Substitutions in a minibinder against a universal stress protein

The target is a universal stress protein, or one domain of it, with this sequence: MGKRGSALHVVVGVDGSPSSHAALRWAVQYAELIGGDVVAVAAWELPWAYGWSAPAVDPTFDRTIAEQGLVNQVHEVLGESGAARVRKRLVKGNPVEVLLSEAEGAKALVVGSRGMGGFRRTLLGSVSQQCALHATCPVVIVRATVEVTDSGTQAE

The site combines a strand near the target's C-terminus, the residues flanking it, and one face of a helix from the N-terminal region.

The starting minibinder has 68 residues: PRIRKYDLPDDRFVVIFEDVAGNNMIWVMLRTNLEEPLDVVFPDKSTGKILHFRLYLENGELVVRRIR

Folding the sequences together gives this model.
């Protein structure tokens, strides 16, 4: 097994939202079907740090917290055994740019919706819309299970 | 599952898979110049089955076919 997973892999964006967690579960099931690997990607950006702030704006410290957050989310969603089968990547940058770059060469880019009901072409979140517009691989958008009586007619 | 296909601007298709009860939904966005078939899954929570579909172009039209 000298394979690095780059030839057949699925990239999934994880940002802590329920829809991104549904996307992560979907990506694992999909990768099992195609015999590929899953790469869970989280984007992080430095706050507006100008060098006059305390350690809370230290890039190394903020990165470590973000890495722990990504690892914790993957374990929370998939359990220990499931999480062990998922590669975790924390990448600095804007979420859309990070996901598009990481998805180059991937079999698919999987992202969560914003929990939208129905299918109107304007109801997706900004990250999922931008990924769908610009990705060079197929984009799969996953909605978390929702309680609806009719497609988008329920008063909330 | 209920399957709907739509043409989008900028040479893309969207395929929407939705549970009859509306519990699960996925959107698959892909380009109209799809060169190879794309396999996708749809976990059907009502039956516990993971359904397998294949998307491909036939004479310029997007075809969605259930494999399993």
């Amino acid at each position: 097994m000298g394979k690095r997973g780059s030839a057949l892999h699925v990239v999934v964006g994880v940002d802590g939202s329920p829809s991104s967690h549904a996307a992560l579960r979907w990506a694992v099931q999909y990768a099992e079907l195609i015999g590929g690997d899953v790469v869970a990607v989280a984007a992080w950006e430095l706050p507006w740090a100008y060098g006059w702030s305390a350690p809370a704006v230290d890039p190394t410290f903020d990165r470590t917290i973000a890495e722990q957050g990504l690892v914790n989310q993957v374990h929370e969603v998939l359990g220990e055994s499931g999480a062990a089968r998922v590669r975790k990547r924390l990448v600095k940058g804007n979420p859309v740019e990070v996901l598009l770059s990481e998805a180059e060469g991937a079999k698919a880019l999987v992202v969560g919706s914003r929990g939208m009901g129905g299918f109107r072409r304007t109801l997706l979140g900004s990250v999922s819309q931008q990924c769908a517009l610009h990705a060079t691989c197929p984009v799969v958008i996953v909605r978390a299970t929702v309680e609806v009586t009719d497609s988008g007619t329920q008063a909330e | 599952p209920r399957i709907r296909k739509y043409d989008l601007p900028d040479d893309r298709f969207v395929v929407i898979f939705e549970d009859v009860a509306g519990n699960n939904m996925i959107w698959v966005m892909l380009r109209t110049n799809l060169e190879e078939p794309l396999d996708v899954v749809f976990p059907d929570k009502s039956t516990g089955k993971i359904l397998h579909f294949r998307l491909y172009l036939e004479n310029g039209e997007l075809v969605v076919r259930r494999i399993r």

Binder strand 3 initially pairs with the target strand, V139 to R143, while binder strands 4 and 5 meet the target helix at W26, Q29, Y30 and L33. Every structure and binding verdict here comes from computation, with no experimental measurement behind it. Each candidate is built on, and compared with, the incumbent, meaning the best design so far.

1. R4E+R31V. Binder R4, on strand 1, has no consistent target contact, while loop residue R31 hydrogen-bonds to the backbone of target A135. Predicted binding is much weaker, and the start remains the incumbent. No reliable complex emerges. Losing the hydrogen bond or the positive charges may be responsible, but the substitutions cannot be judged separately.

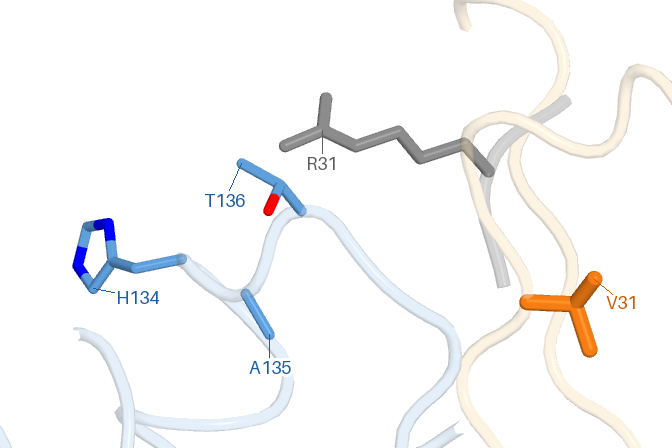
R31V, overlaid on the earlier pose near target H134, A135 and T136, with the old side chain gray, the new one orange and target residues blue. These views use one predicted model apiece and draw its polar contacts as dashes; some don't hold up in repeat predictions, and the text doesn't count them.

2. I16V+W27V. Binder I16, on strand 2, lies outside the interface. W27, on strand 3, pairs with the backbone of target I141 and rests against S113, L124, I141 and R143. The candidate is predicted to bind worse and is dropped. V27 keeps the backbone pairing but none of the packing, and binder I26 loses target V142. In this pose, valine is probably too small to cover the surface the indole occupies.

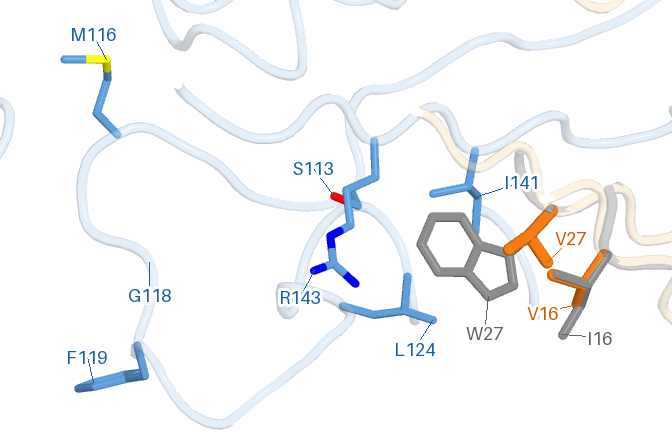
W27V and I16V, with target residues including S113, L124, I141 and R143.

3. V41D+I50M. Binder V41, on strand 4, sits against target W26, Y30 and L33, with its backbone hydrogen-bonded to W26. I50, on strand 5, touches target Q29. A large predicted loss leaves the incumbent in place. The binder cannot be placed with confidence, plausibly because a carboxylate is costly to bury among aromatic and aliphatic side chains, although I50M may contribute.

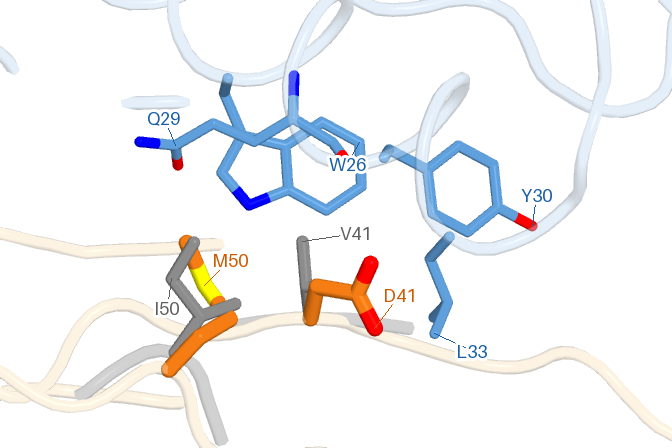
V41D and I50M, overlaid on the earlier pose beside target W26, Q29, Y30 and L33.

4. V28N+H52M. Binder V28, on strand 3, contacts target V140, and H52, on strand 5, contacts target L33. Predicted binding is weaker, so neither substitution is kept. M52 still meets L33, but the pose changes: N28 touches target A132 and pairs with V139, while binder N24 replaces M25 as the backbone partner of target R143. A polar amide may be a poor match for this nonpolar patch.

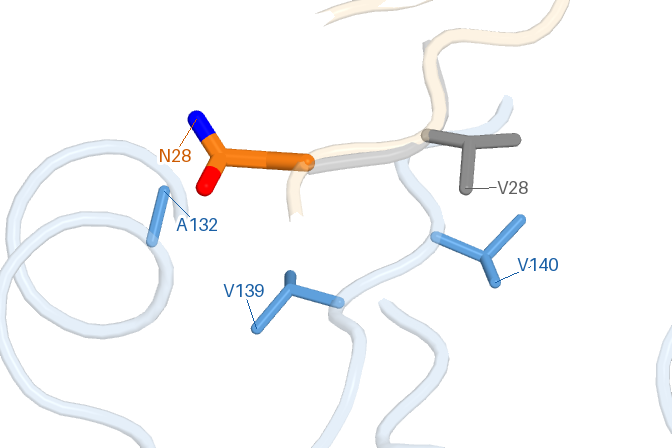
V28N with target A132, V139 and V140.

5. V41I+H52V. Both binder positions face the target helix, V41 at W26, Y30 and L33, and H52 at L33. This candidate is predicted to bind much better and becomes the incumbent. I41 retains valine's contacts and also reaches target Q29, while V52 stays against L33. An extra carbon at 41 and a nonpolar side chain at 52 likely fit the helix face more closely, though their shares are unresolved.

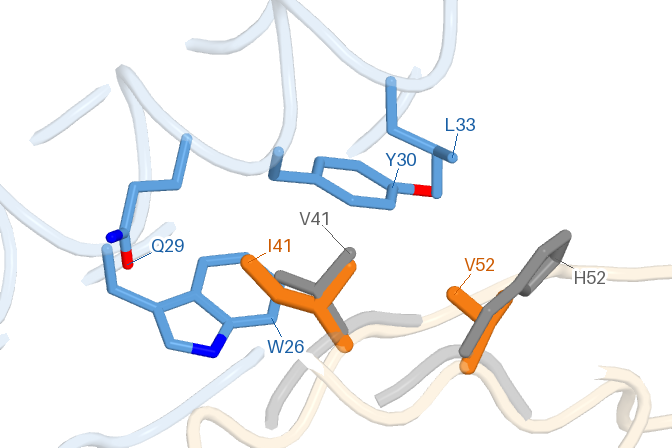
V41I and H52V with target W26, Q29, Y30 and L33.

6. M25Q+I26A. On binder strand 3, M25 lies against target R143 and pairs with its backbone, while I26 touches target W26. The predicted loss is large, and the pair is discarded. Q25 preserves the R143 contacts, but A26 only grazes target W26 and I141. Binder G22 loses its hydrogen bond to R143 and W27 loses target S113, although P43 gains target Q29. Reduced hydrophobic bulk at 26 is a plausible contributor.

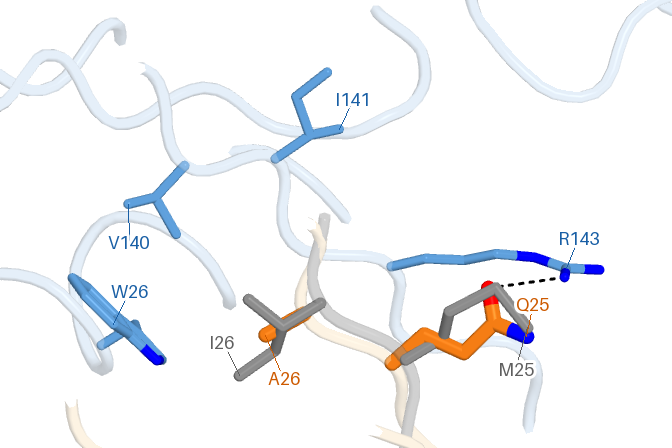
M25Q and I26A with target W26, V140, I141 and R143.

7. N24E+W27V. Binder N24, on strand 3, only brushes target T145, whereas W27 covers S113, L124, I141 and R143. Predicted binding is stronger, making this the incumbent. The strand slides into a new register: E24 pairs with the backbone of target R143 and forms a salt bridge with its side chain. Binder I26 now pairs with target I141, V27 meets V140, and M25 turns toward W26 and V140. W27V accompanies a predicted loss in candidate 2, as does a similar shift in candidate 4, so the benefit probably depends on combining the new register with the salt bridge.

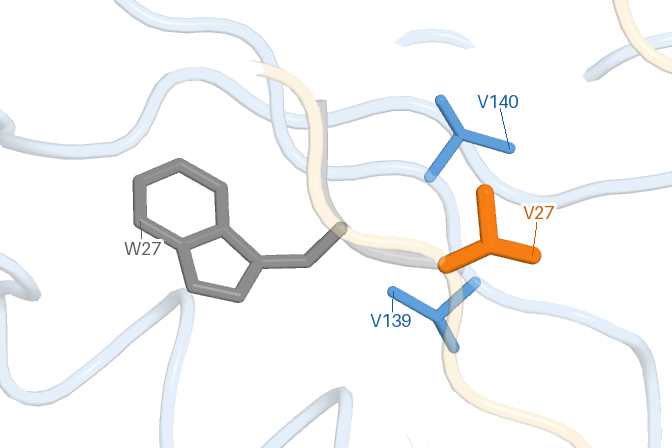
W27V near target V139 and V140, with the old binder overlaid on the new pose.

8. M29P+L30K. At the end of binder strand 3, M29 touches target P138 and L30 touches T136. Predicted binding is essentially unchanged, and the incumbent stays. P29 and K30 only skim this target loop, and binder K45 loses its hydrogen bond to target T145. These contacts appear to contribute little.

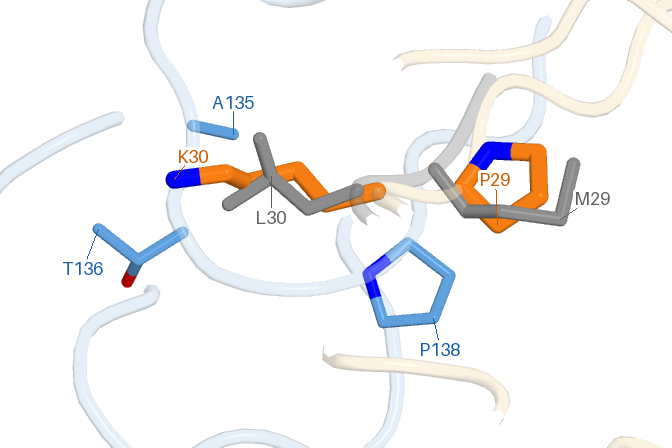
L30K and M29P with target A135, T136 and P138.

9. V20E+E36R. Both are binder loop residues without a persistent target contact. The candidate is predicted to bind about as well as the incumbent, which is retained. Neither new side chain engages the target, which probably explains why the charge changes are tolerated.

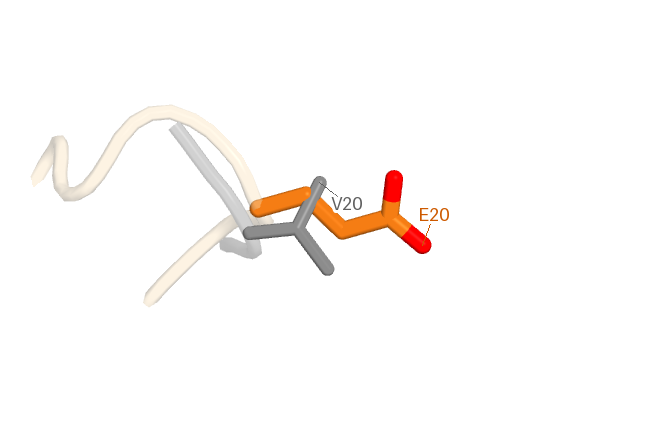
V20E, with no target residue near enough to draw.

10. V27P+P43A. Binder V27 rests on target V140, and P43, on strand 4, on target W26. Much weaker predicted binding rules this candidate out. There is no dependable pose to inspect. Proline lacks a backbone NH and may distort the middle of the pairing strand, unlike at its end in candidate 8, but P43A could also matter.

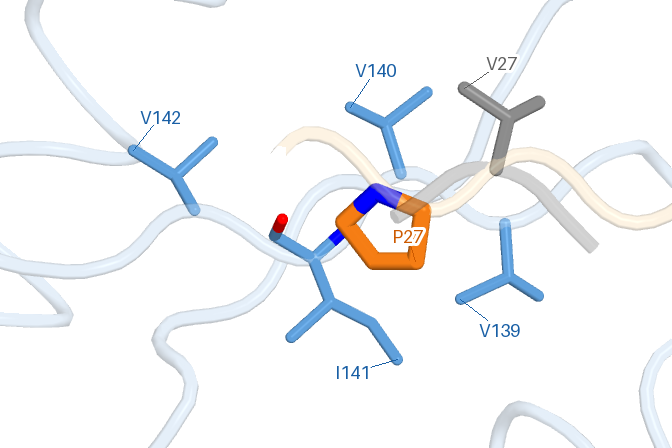
V27P, overlaid on the earlier pose along target V139, V140, I141 and V142.

11. E24D+K45N. Binder E24 holds target R143 through backbone pairing, packing and a salt bridge, and loop residue K45 hydrogen-bonds to target T145. With no clear predicted gain or loss, the incumbent stands. D24 reproduces the R143 interactions, while N45 scarcely reaches T145. The negative charge at 24 seems to matter more than side-chain length.

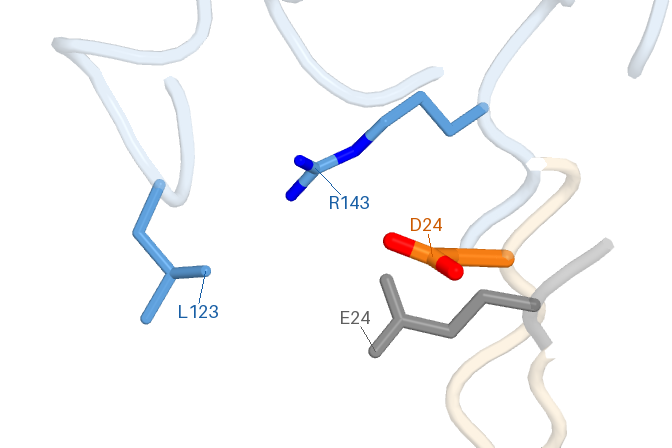
E24D with target L123 and R143.

12. M25L+V28I. Binder M25 contacts target W26 and V140, while V28 touches A132 and pairs with V139. Predicted binding holds level, and neither substitution is adopted. Both new residues keep those contacts, and I28 adds target I141. However, binder I26 loses its packing against I141 and K45 its bond to T145, so the extra bulk may merely redistribute contact.

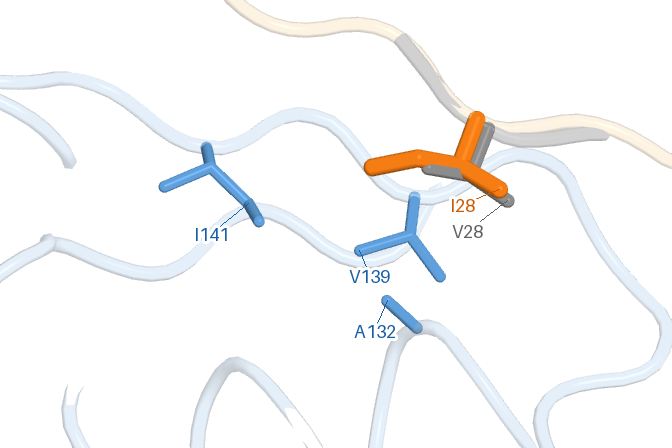
V28I with target A132, V139 and I141.

13. A21L+I41M. Binder loop residue A21 makes no regular target contact. I41 lies against target W26, Q29 and Y30, with a backbone hydrogen bond to W26. The candidate is predicted to bind comparably and is set aside. L21 stays unengaged, M41 keeps isoleucine's contacts, and the binder's K45 hydrogen bond lapses. Methionine apparently fills the same hydrophobic space.

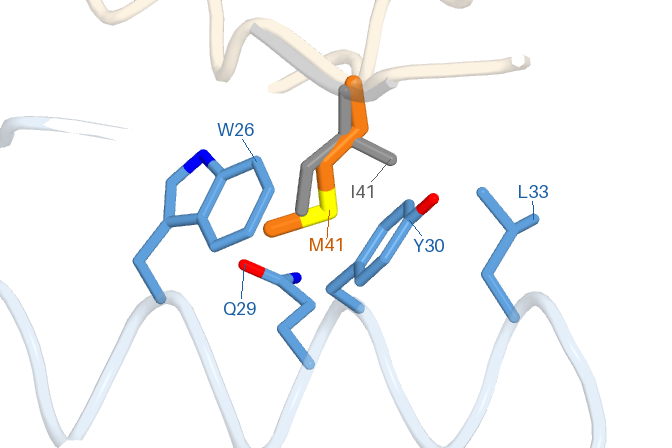
I41M with target W26, Q29, Y30 and L33.

14. I41M+L55F. Binder I41 faces the target helix as before, and L55, on strand 5, is outside the interface. Predicted binding hardly moves, so the incumbent continues. F55 finds no target partner, M41 keeps the packing without the backbone bond to target W26, and binder V40 gains contact with W26. Binder E24 loses its backbone pairing and K45 its hydrogen bond. The contacts do not explain why this costs so little.

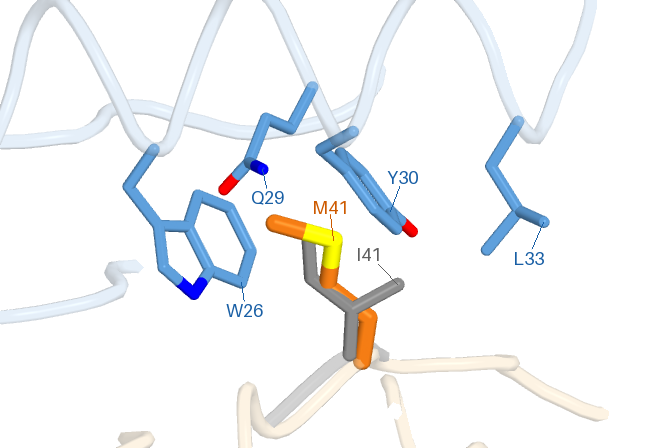
I41M in this candidate, beside target W26, Q29, Y30 and L33.

15. R12Y+V27N. Binder R12, on strand 2, leans on target L133 and hydrogen-bonds to the backbones of L133 and A135. V27 touches target V140. This pair is predicted to bind much worse and is rejected. Y12 keeps L133 but loses A135, and N27 trades V140 packing for backbone pairing with target I141. Binder M25, I26 and M29 also lose packing against target V140, I141 and P138, respectively. A polar residue at 27 may loosen the strand's fit, compounding the lost arginine bond.

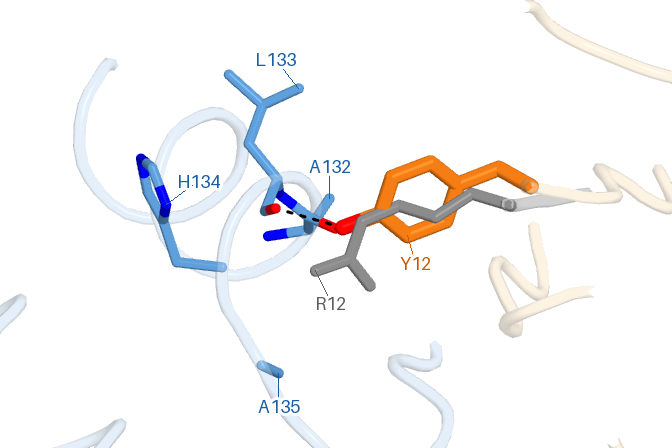
R12Y with target A132, L133, H134 and A135.

16. I41Y+K45L. Binder I41 contacts target W26, Q29 and Y30, and K45 bonds to T145. Predicted binding is about equal, and the incumbent remains. Y41 adds contact with target L33 and a hydrogen bond to the W26 backbone. Meanwhile L45 leaves the target, binder P43 loses W26 and V52 loses L33. The larger ring may gain its contacts at its neighbours' expense.

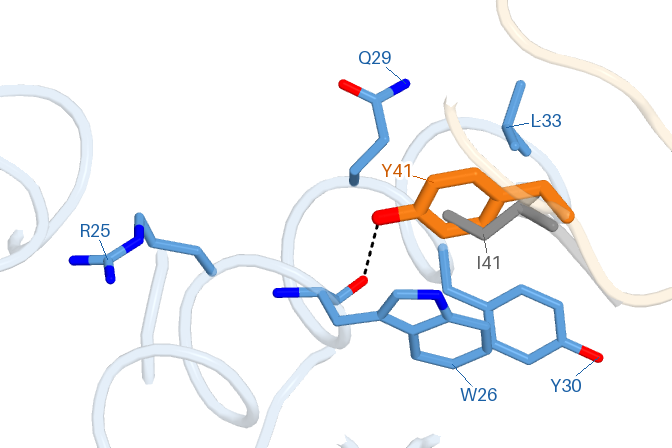
I41Y with target R25, W26, Q29, Y30 and L33.

The best design is candidate 7, which carries N24E+W27V+V41I+H52V relative to the start. It is predicted to bind much better than the start, with a confidently modelled interface.

Its sequence: PRIRKYDLPDDRFVVIFEDVAGNEMIVVMLRTNLEEPLDVIFPDKSTGKILVFRLYLENGELVVRRIR

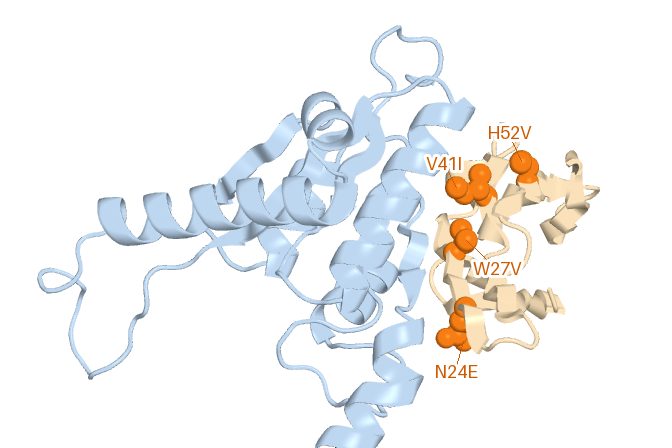
The whole final complex, with the target pale blue, the binder pale orange and side chains that differ from the start as orange spheres.

The predictions favor a binder that pairs a strand with target V139 to R143 and covers the adjoining helix with hydrophobic side chains. In the preferred register, binder positions 24, 26 and 28 supply the backbone pairing. An acidic residue at 24, either E or D, meets target R143, and nonpolar residues fill 25 to 28, with valine at 27 against target V140. Against the helix, the models favor isoleucine at binder position 41 together with valine at 52, and they tolerate methionine or tyrosine at 41. Binder R12 appears worth keeping for its bonds to the target backbone, whereas 29, 30 and 45 are permissive. Because substitutions come in pairs, the cautions are inferences: avoid aspartate at 41, asparagine at 27 or 28, alanine at 26, and proline in the middle of the pairing strand.